The starting design is a 63-residue minibinder of three helices, set against a pyridoxamine 5'-phosphate oxidase N-terminal domain-containing protein from Shimia haliotis.

Target sequence: MPQDRASQTGIQLRSTPASKAPAQLARQPRSKTVRIQPAIKAVPSSAAFLFLHRWHTALMTDKDPVQPTDDEARALARSLLHDATFGALAVIDAATGAPSVTRIAIGTDPTGAPVTLISRLATHHTALTADNRCALLLGEPGPKGDPLTHPRMTLHCTAEFVASGTEAHAALRAHYLASRPKSKLYIDFPDFTFLRFTITGGLLNGGFGRAFRLAPADLVAALTG

Starting binder sequence: MSSDDDENAMRRILKRMEEYRKELERAGDYGDARKLKKILKKLAKVKNAEEFAEVLQELAFDD

In silico complex, binder last:
Amino acid sequence: MPQDRASQTGIQLRSTPASKAPAQLARQPRSKTVRIQPAIKAVPSSAAFLFLHRWHTALMTDKDPVQPTDDEARALARSLLHDATFGALAVIDAATGAPSVTRIAIGTDPTGAPVTLISRLATHHTALTADNRCALLLGEPGPKGDPLTHPRMTLHCTAEFVASGTEAHAALRAHYLASRPKSKLYIDFPDFTFLRFTITGGLLNGGFGRAFRLAPADLVAALTG
Amino acid sequence: MSSDDDENAMRRILKRMEEYRKELERAGDYGDARKLKKILKKLAKVKNAEEFAEVLQELAFDD
């Protein structure tokens, strides 16, 4: 009777992304609300929303504002992952199916994949046990300027738990502790578990209206090391 | 329901944290010991495992 196959050996999970096809567009039209203000809440403020949506859709069919990655964008995305010490994690709430978001610490494993250490008591542990699809938001705004112009990225991922007592856990633990020495306070608690994230795609917002589509190879290949 | 499992997990974490706090004090690591003491005081006030886990995550944000 099998049992402790560590149901979370992130190593076992190799996402097989097919990185083509345009992804969903992030369109946050802060538009220049000419005269049609974003009175989206009130009826008939729906007309302003519908006008902006229709206008935005027409522009999207003419050109896609999300660009393929280039060398500069790839370097920025890699730095956002490598320099991150925390980020936001979005999961699917197990009871409601709704999105739920929380801040987590972020590190990397020896292959450069994003990882975190999470308590078994956290609601996101329960959520990811039920549905391991998730996303990370990395890149904190600086202290000045409009935060919406500061670089950040969304990584779409699946999460896997890395079971204690495996070679994968030992290597990950050593790597995590070397880069985050204060984790010694909790890294060995039996109720804490590593999550390793397999990236399936993403979106880099480089700031000032520039957005770039990311494939897993844009993040993992340069940061392996 | 895993309420008993949650209670057991919380007790083990609290015991381990108190042991670590004392070890840090014996080793002269007073800043880390104070951080654990502050978190232990917050944990005494929580009502459930979800709040407990949220307080524990404060450890992860220390540089």
């Amino acid at each position: 009777m099998p049992q402790d196959r560590a149901s979370q050996t992130g190593i076992q999970l190799r996402s097989t992304p097919a990185s083509k096809a345009p992804a969903q567009l992030a369109r946050q039209p802060r538009s220049k609300t000419v005269r049609i203000q974003p009175a989206i809440k009130a009826v008939p403020s729906s007309a302003a929303f519908l006008f902006l949506h229709r206008w935005h859709t027409a522009l999207m069919t003419d050109k896609d504002p999300v660009q393929p990655t280039d060398d500069e964008a790839r370097a920025l995305a890699r730095s956002l992952l490598h320099d991150a010490t925390f980020g936001a994690l979005a999961v699917i709430d197990a009871a409601t199916g709704a999105p739920s978001v929380t801040r987590i610490a972020i590190g990397t494993d020896p292959t450069g994949a994003p990882v975190t250490l999470i308590s078994r008591l956290a609601t996101h542990h329960t959520a990811l046990t039920a549905d391991n699809r998730c996303a990370l938001l990395l890149g904190e705004p600086g202290p000045k300027g409009d935060p919406l112009t500061h670089p950040r990225m969304t990584l779409h991922c699946t999460a896997e738990f890395v079971a204690s007592g495996t070679e994968a856990h030992a290597a990950l633990r050593a790597h995590y502790l070397a880069s985050r020495p204060k984790s010694k306070l909790y890294i060995d608690f039996p109720d804490f578990t590593f999550l390793r994230f397999t990236i399936t795609g993403g979106l880099l917002n480089g700031g000032f209206g520039r957005a770039f589509r990311l494939a897993p190879a844009d993040l993992v290949a340069a940061l392996t090391g | 329901m895993s309420s008993d499992d949650d209670e057991n997990a919380m007790r083990r974490i609290l015991k381990r944290m108190e042991e670590y706090r004392k070890e840090l004090e014996r080793a002269g690591d007073y800043g880390d010991a104070r951080k654990l003491k502050k978190i232990l005081k917050k944990l005494a006030k929580v009502k459930n495992a979800e709040e407990f886990a949220e307080v524990l995550q404060e450890l992860a944000f220390d540089d």

Nothing here is measured in a lab: the structures are computed, and each effect is judged from a predicted score for the interface.

Every residue we meet numbered above 63 is the target's, and the rest are the binder's. Helix 1 lies along the target's loop from Phe189 to Asp191, while helix 2 offers Asp32 to Lys182 and Leu185. Helix 3 runs from the loop around Leu121 to the strand residues Phe86, Arg103 and Ile104.

Our first step is Y20E, in helix 1, where the tyrosine rests on the target's Leu185 and Phe189. This is predicted to improve binding greatly. The glutamate still touches Phe189, and helix 1 gains contacts with Arg120, Pro190 and Phe192, though helix 3 loses some. Shedding the bulky ring may let helix 1 settle. We keep Glu20.

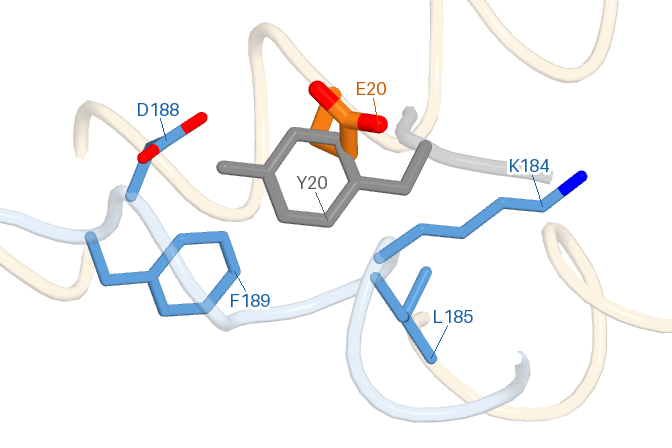
Y20E near the target's Leu185 and Phe189, with the old side chain gray, the new one orange and target residues blue. In every panel, a dashed line is a polar contact in that particular model; a bond that most other predictions lack is treated as absent in the text.

Next is R12L+L36V. Arg12, in helix 1, touches Pro190 and forms a salt bridge with Asp191, close to the like-charged Arg120; Leu36, in helix 2, leans on Leu185. By the score, the pair is far inferior. Val36 still reaches Leu185, but Leu12 finds no lasting partner and the binder shifts. The lost charge pair may contribute, though we cannot separate the changes.

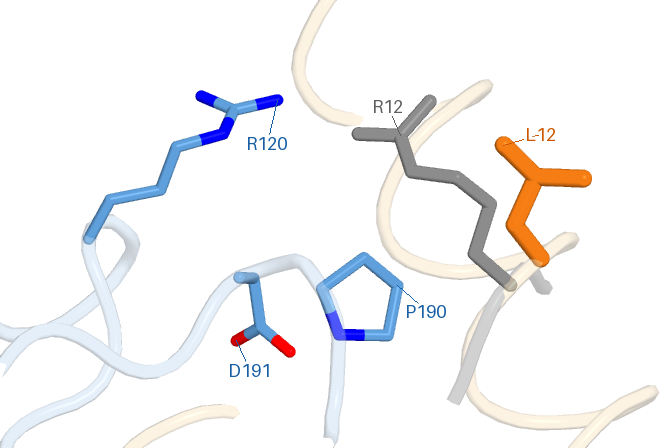
R12L beside the target's Arg120, Pro190 and Asp191.

D63N alters the binder's tail, where the aspartate only grazes Lys182. It is predicted to impair binding. The asparagine holds no contact, the pose moves, and Leu59 leaves Phe189 and Phe192. So faint an original contact hardly explains this.

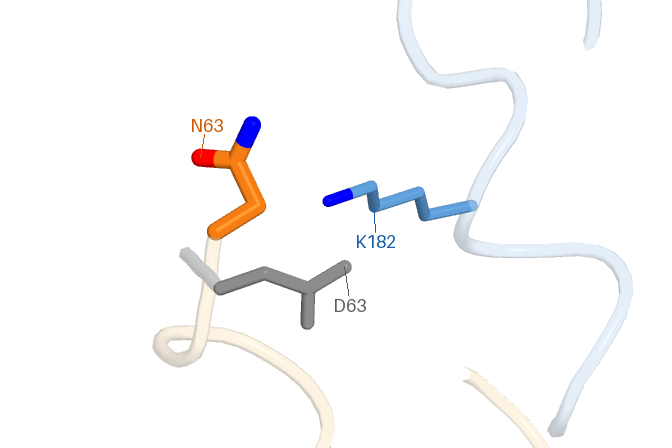
D63N near the target's Lys182, with the old binder laid onto the new pose.

With I13W, we replace a helix 1 isoleucine that sits against Phe192. The result is far inferior by the score, and the binder can no longer be placed reliably. Tryptophan is probably too large for this spot.

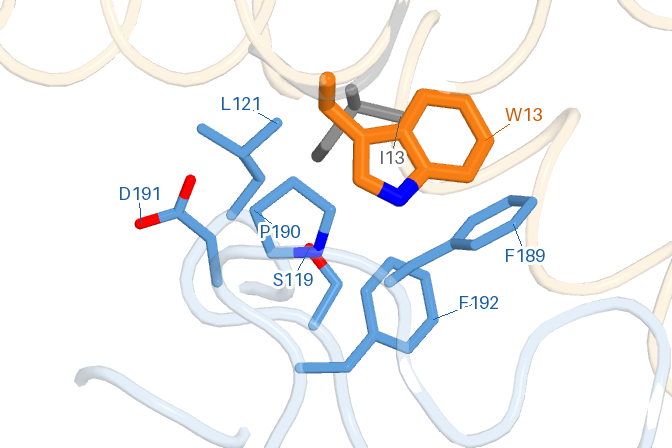
I13W laid onto the earlier design's pose, near the target's Leu121, Phe189, Asp191 and Phe192.

R12K+A60Q swaps the arginine paired with Asp191, along with a helix 3 alanine that brushes Ala105, Arg180 and Tyr186. Predicted binding is essentially unchanged. In a shifted pose, Lys12 loses the arginine's contacts, while Gln60 meets Ala105 and Tyr186 and hydrogen-bonds to the backbone of Leu117. Gains and losses may cancel, and Y20E alone remains the best design so far.

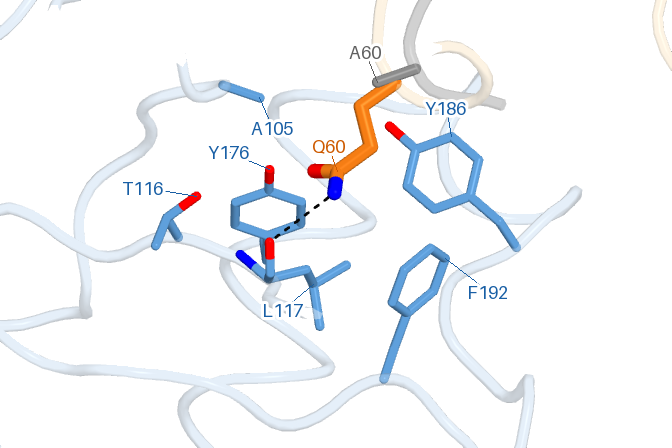
A60Q among the target's Ala105, Leu117 and Tyr186.

E50D+A53V+L56M+L59F all fall in helix 3. Glu50 skims Thr123, Ala53 touches Leu121, Leu56 touches Phe192, and Leu59 lies against Tyr186, Phe189 and Phe192. Together they are predicted to impair binding severely. Val53 adds Ala122 and Met56 adds Phe189, but Phe59 trades both phenylalanines for Leu185, and helix 1 loses contacts as the binder moves. Three larger side chains may overfill this face.

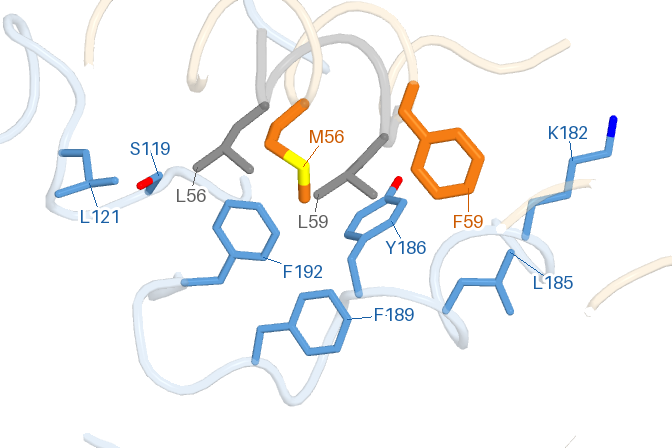
L59F and L56M near the target's Leu185, Tyr186, Phe189 and Phe192.

Now consider A9L+E54Q+L56S+Q57E. Ala9, in helix 1, touches Arg120, Leu121 and Asp191. In helix 3, Glu54 has no regular partner, Leu56 rests on Phe192, and Gln57 just reaches Thr102 and Arg103. This set is superior by the score. Leu9 covers Arg120, Leu121 and Pro190, and Gln54 stays free. Ser56 hydrogen-bonds to Asp191, which loses its salt bridge with Arg12, and Glu57 bonds to His124 and the backbone of Ser119. These polar partnerships plausibly help, but no single change can claim the credit. All four go forward.

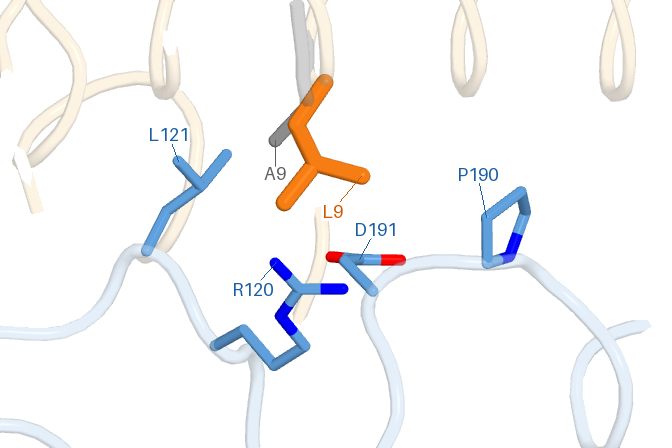
A9L beside the target's Arg120, Leu121, Pro190 and Asp191.

L24I rearranges a helix 1 side chain that has only glancing contact with Leu185. The change is predicted to impair binding sharply, leaving no trustworthy pose. That contact explains little; perhaps leucine's shape matters to the binder's own fold.

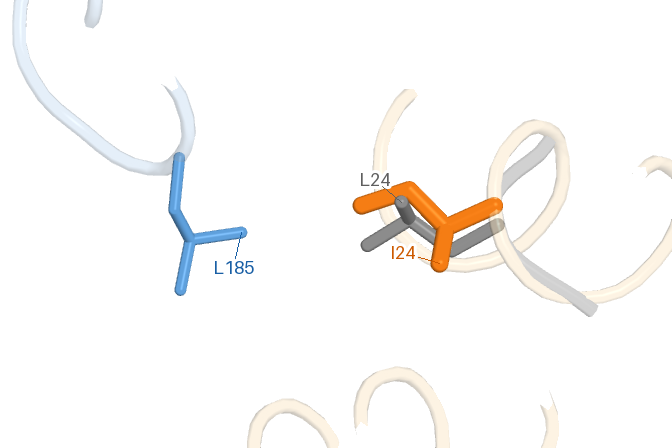
L24I laid onto the earlier design's pose, near the target's Leu185.

In R12M+E20L+L59F+F61I, the outgoing residues are Arg12 near Arg120, Glu20 on Phe189, Leu59 on Tyr186 and Phe189, and Phe61 on Phe86, Arg103 and Ile104. The variant is far inferior by the score. Without a dependable pose we cannot assign blame, although L59F has now appeared in two poor combinations.

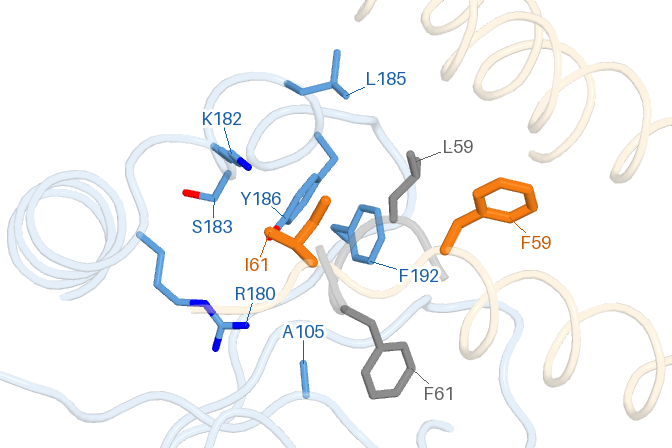
F61I and L59F laid onto the earlier design's pose, near the target's Ala105, Arg180, Leu185, Tyr186 and Phe192.

E50N concerns the helix 3 glutamate that rests against Thr123. It is predicted to improve binding. Asn50 hydrogen-bonds to both the side chain and the backbone of that threonine. A short amide, able to donate as well as accept hydrogen bonds, seems to suit this partner, and we carry it forward.

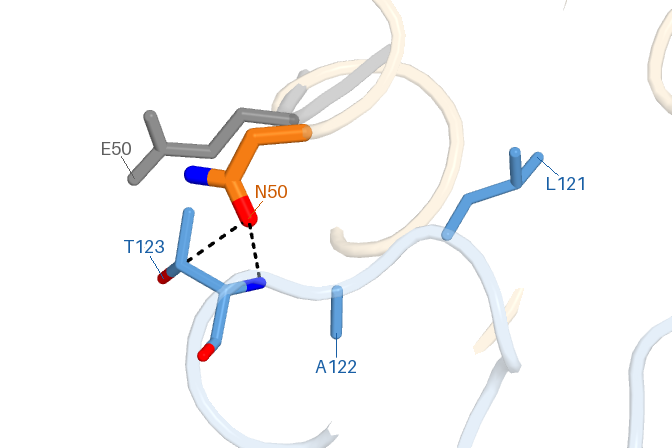
E50N beside the target's Leu121, Ala122 and Thr123.

R12V takes out an arginine that by now only brushes Pro190. By the score, this is inferior. Val12 makes no lasting contact, Leu9 leaves Arg120, and Met10 leaves Leu121. Valine is a poor helix former and may unsettle these neighbors.

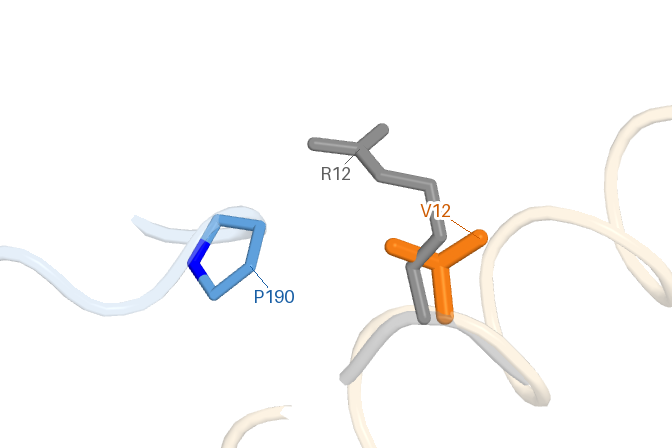
R12V near the target's Pro190.

Further along helix 1 comes R16W+M17A. Both original residues lie on Phe189, and Arg16 also covers Pro190. The pair is predicted to impair binding heavily. Trp16 adds Asp188, but Ala17 scarcely reaches Phe189, and Glu20 loses it. Thinner packing around that ring is a possible cause.

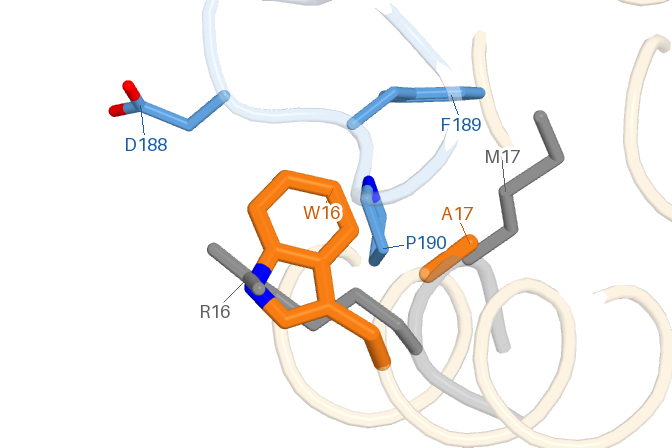
R16W and M17A beside the target's Asp188, Phe189 and Pro190.

L24K+D32H involves two neighbors of the target's Leu185, which Leu24 grazes and Asp32 presses against. The outcome is far inferior by the score. Both new side chains touch Leu185, so the contacts offer no explanation. Once again, though, Leu24 has been lost.

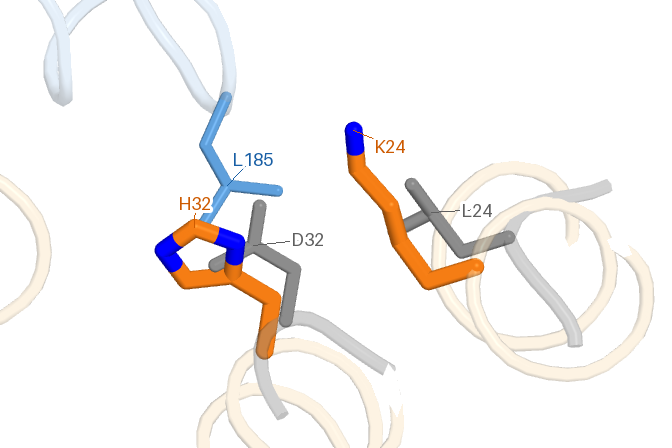
D32H and L24K around the target's Leu185.

F61L replaces the helix 3 ring lying across Phe86, Arg103, Ile104 and Ala105. Predicted binding stays about level. Leucine gives up Phe86 but holds the other three, which suggests that an aromatic ring is optional. We stay with Phe61.

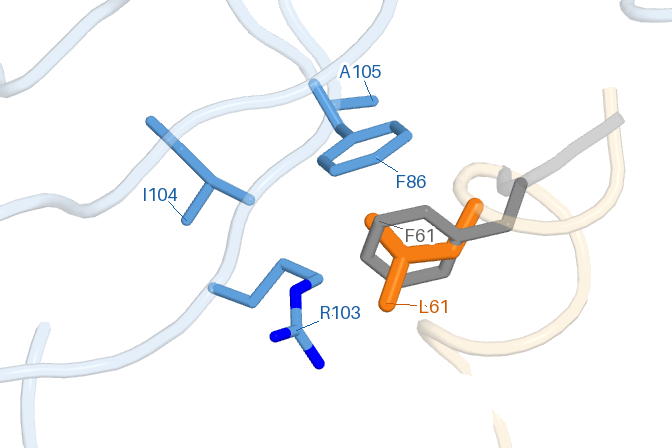
F61L against the target's Phe86, Arg103, Ile104 and Ala105.

D63I returns us to the tail and its faint contact with Lys182. This is predicted to impair binding. The isoleucine lies against Thr85 and Phe86 instead, so added nonpolar contact is evidently no guarantee of a gain.

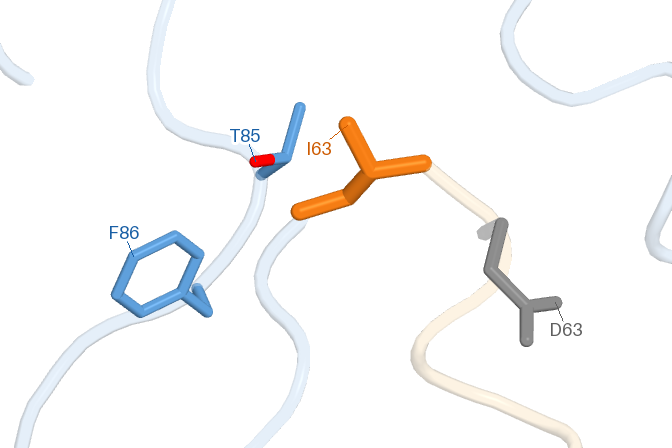
D63I near the target's Thr85 and Phe86, with the old binder laid onto the new pose.

I13T+M17V shrinks two helix 1 residues: Ile13, on Pro190 and Asp191, and Met17, on Phe189. The pair is superior by the score. Thr13 retains both contacts and adds a hydrogen bond to the backbone of Asp191, while Val17 stays on Phe189. Leu9 and Arg12 also gain contacts here, so smaller side chains may let the helix sit closer. Both changes join the best design so far.

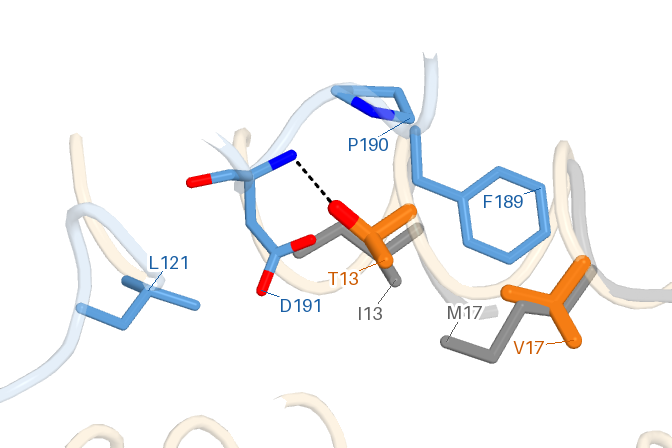
I13T and M17V along the target's Phe189, Pro190 and Asp191.

On this background we see D63I again, with the aspartate still just reaching Lys182. This time the score shows no real difference. The isoleucine also grazes Lys182, so the tail's effect appears to depend on context. Asp63 stays.

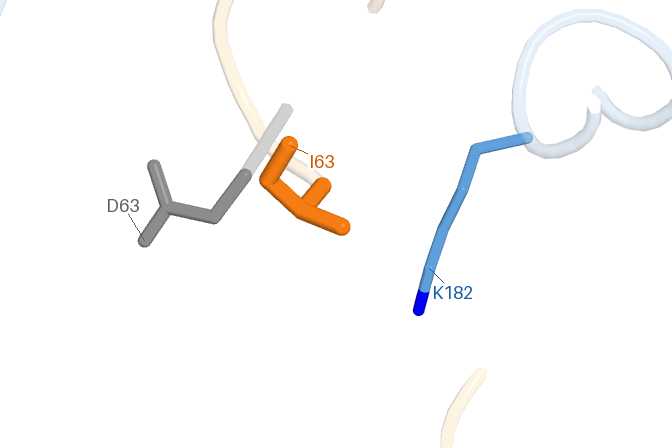
D63I near the target's Lys182, with the old binder laid onto the new pose.

L9F+M10F+A49R+A53L changes four residues that all touch Leu121. Leu9 also reaches Arg120, Pro190 and Asp191, and Ala53 reaches Ala122. The set is predicted to impair binding greatly, and no reliable pose emerges. Every replacement is bulkier, so crowding around Leu121 is a likely cause.

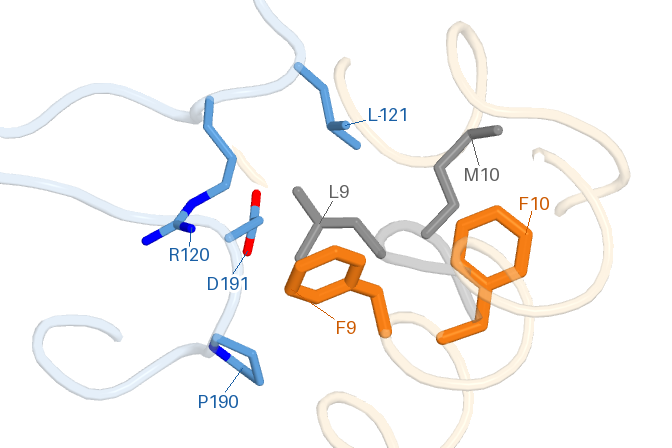
L9F and M10F laid onto the earlier design's pose, near the target's Arg120, Leu121, Pro190 and Asp191.

The best design overall therefore carries A9L+I13T+M17V+Y20E+E50N+E54Q+L56S+Q57E. It is far superior to the start by the score, and its interface is predicted with confidence.

Final binder sequence: MSSDDDENLMRRTLKRVEEERKELERAGDYGDARKLKKILKKLAKVKNANEFAQVSEELAFDD

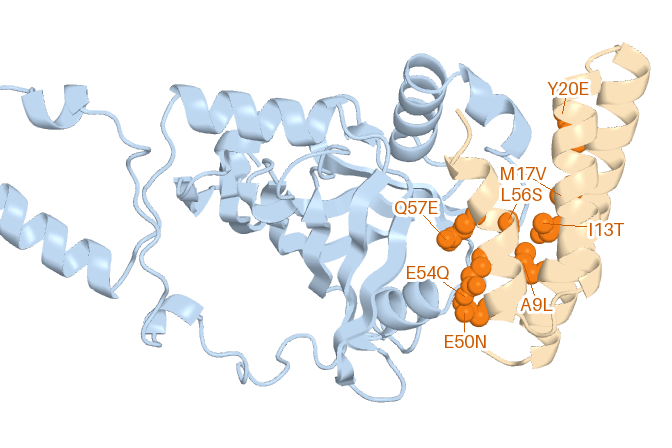
The whole final complex, with the target pale blue, the binder pale orange and side chains that differ from the start as orange spheres.

So what does this target want? The predictions favor closely fitted packing at two sites. The target's Leu121 is enclosed by the binder's Leu9, Met10, Ala49, Phe52 and Ala53. Its Phe189 and Pro190 are covered by Thr13, Arg16, Val17 and Glu20, with Leu36 and Leu59 completing the patch toward Leu185 and Tyr186. Over the target's strands, binder position 61 takes either phenylalanine or leucine.

Around that packing, the predictions favor hydrogen-bonding side chains: Asn50 for the target's Thr123, Glu57 for Ser119 and His124, and Thr13 and Ser56 for Asp191. Of these, only Asn50 is tested alone. They disfavor tryptophan at binder position 13, tyrosine at 20, nonpolar replacements for Arg12, and the loss of Leu24, and they show no gain from the replacements tried for Asp63. Combinations that add bulk around the target's Leu121 or put phenylalanine at binder position 59 also fare poorly.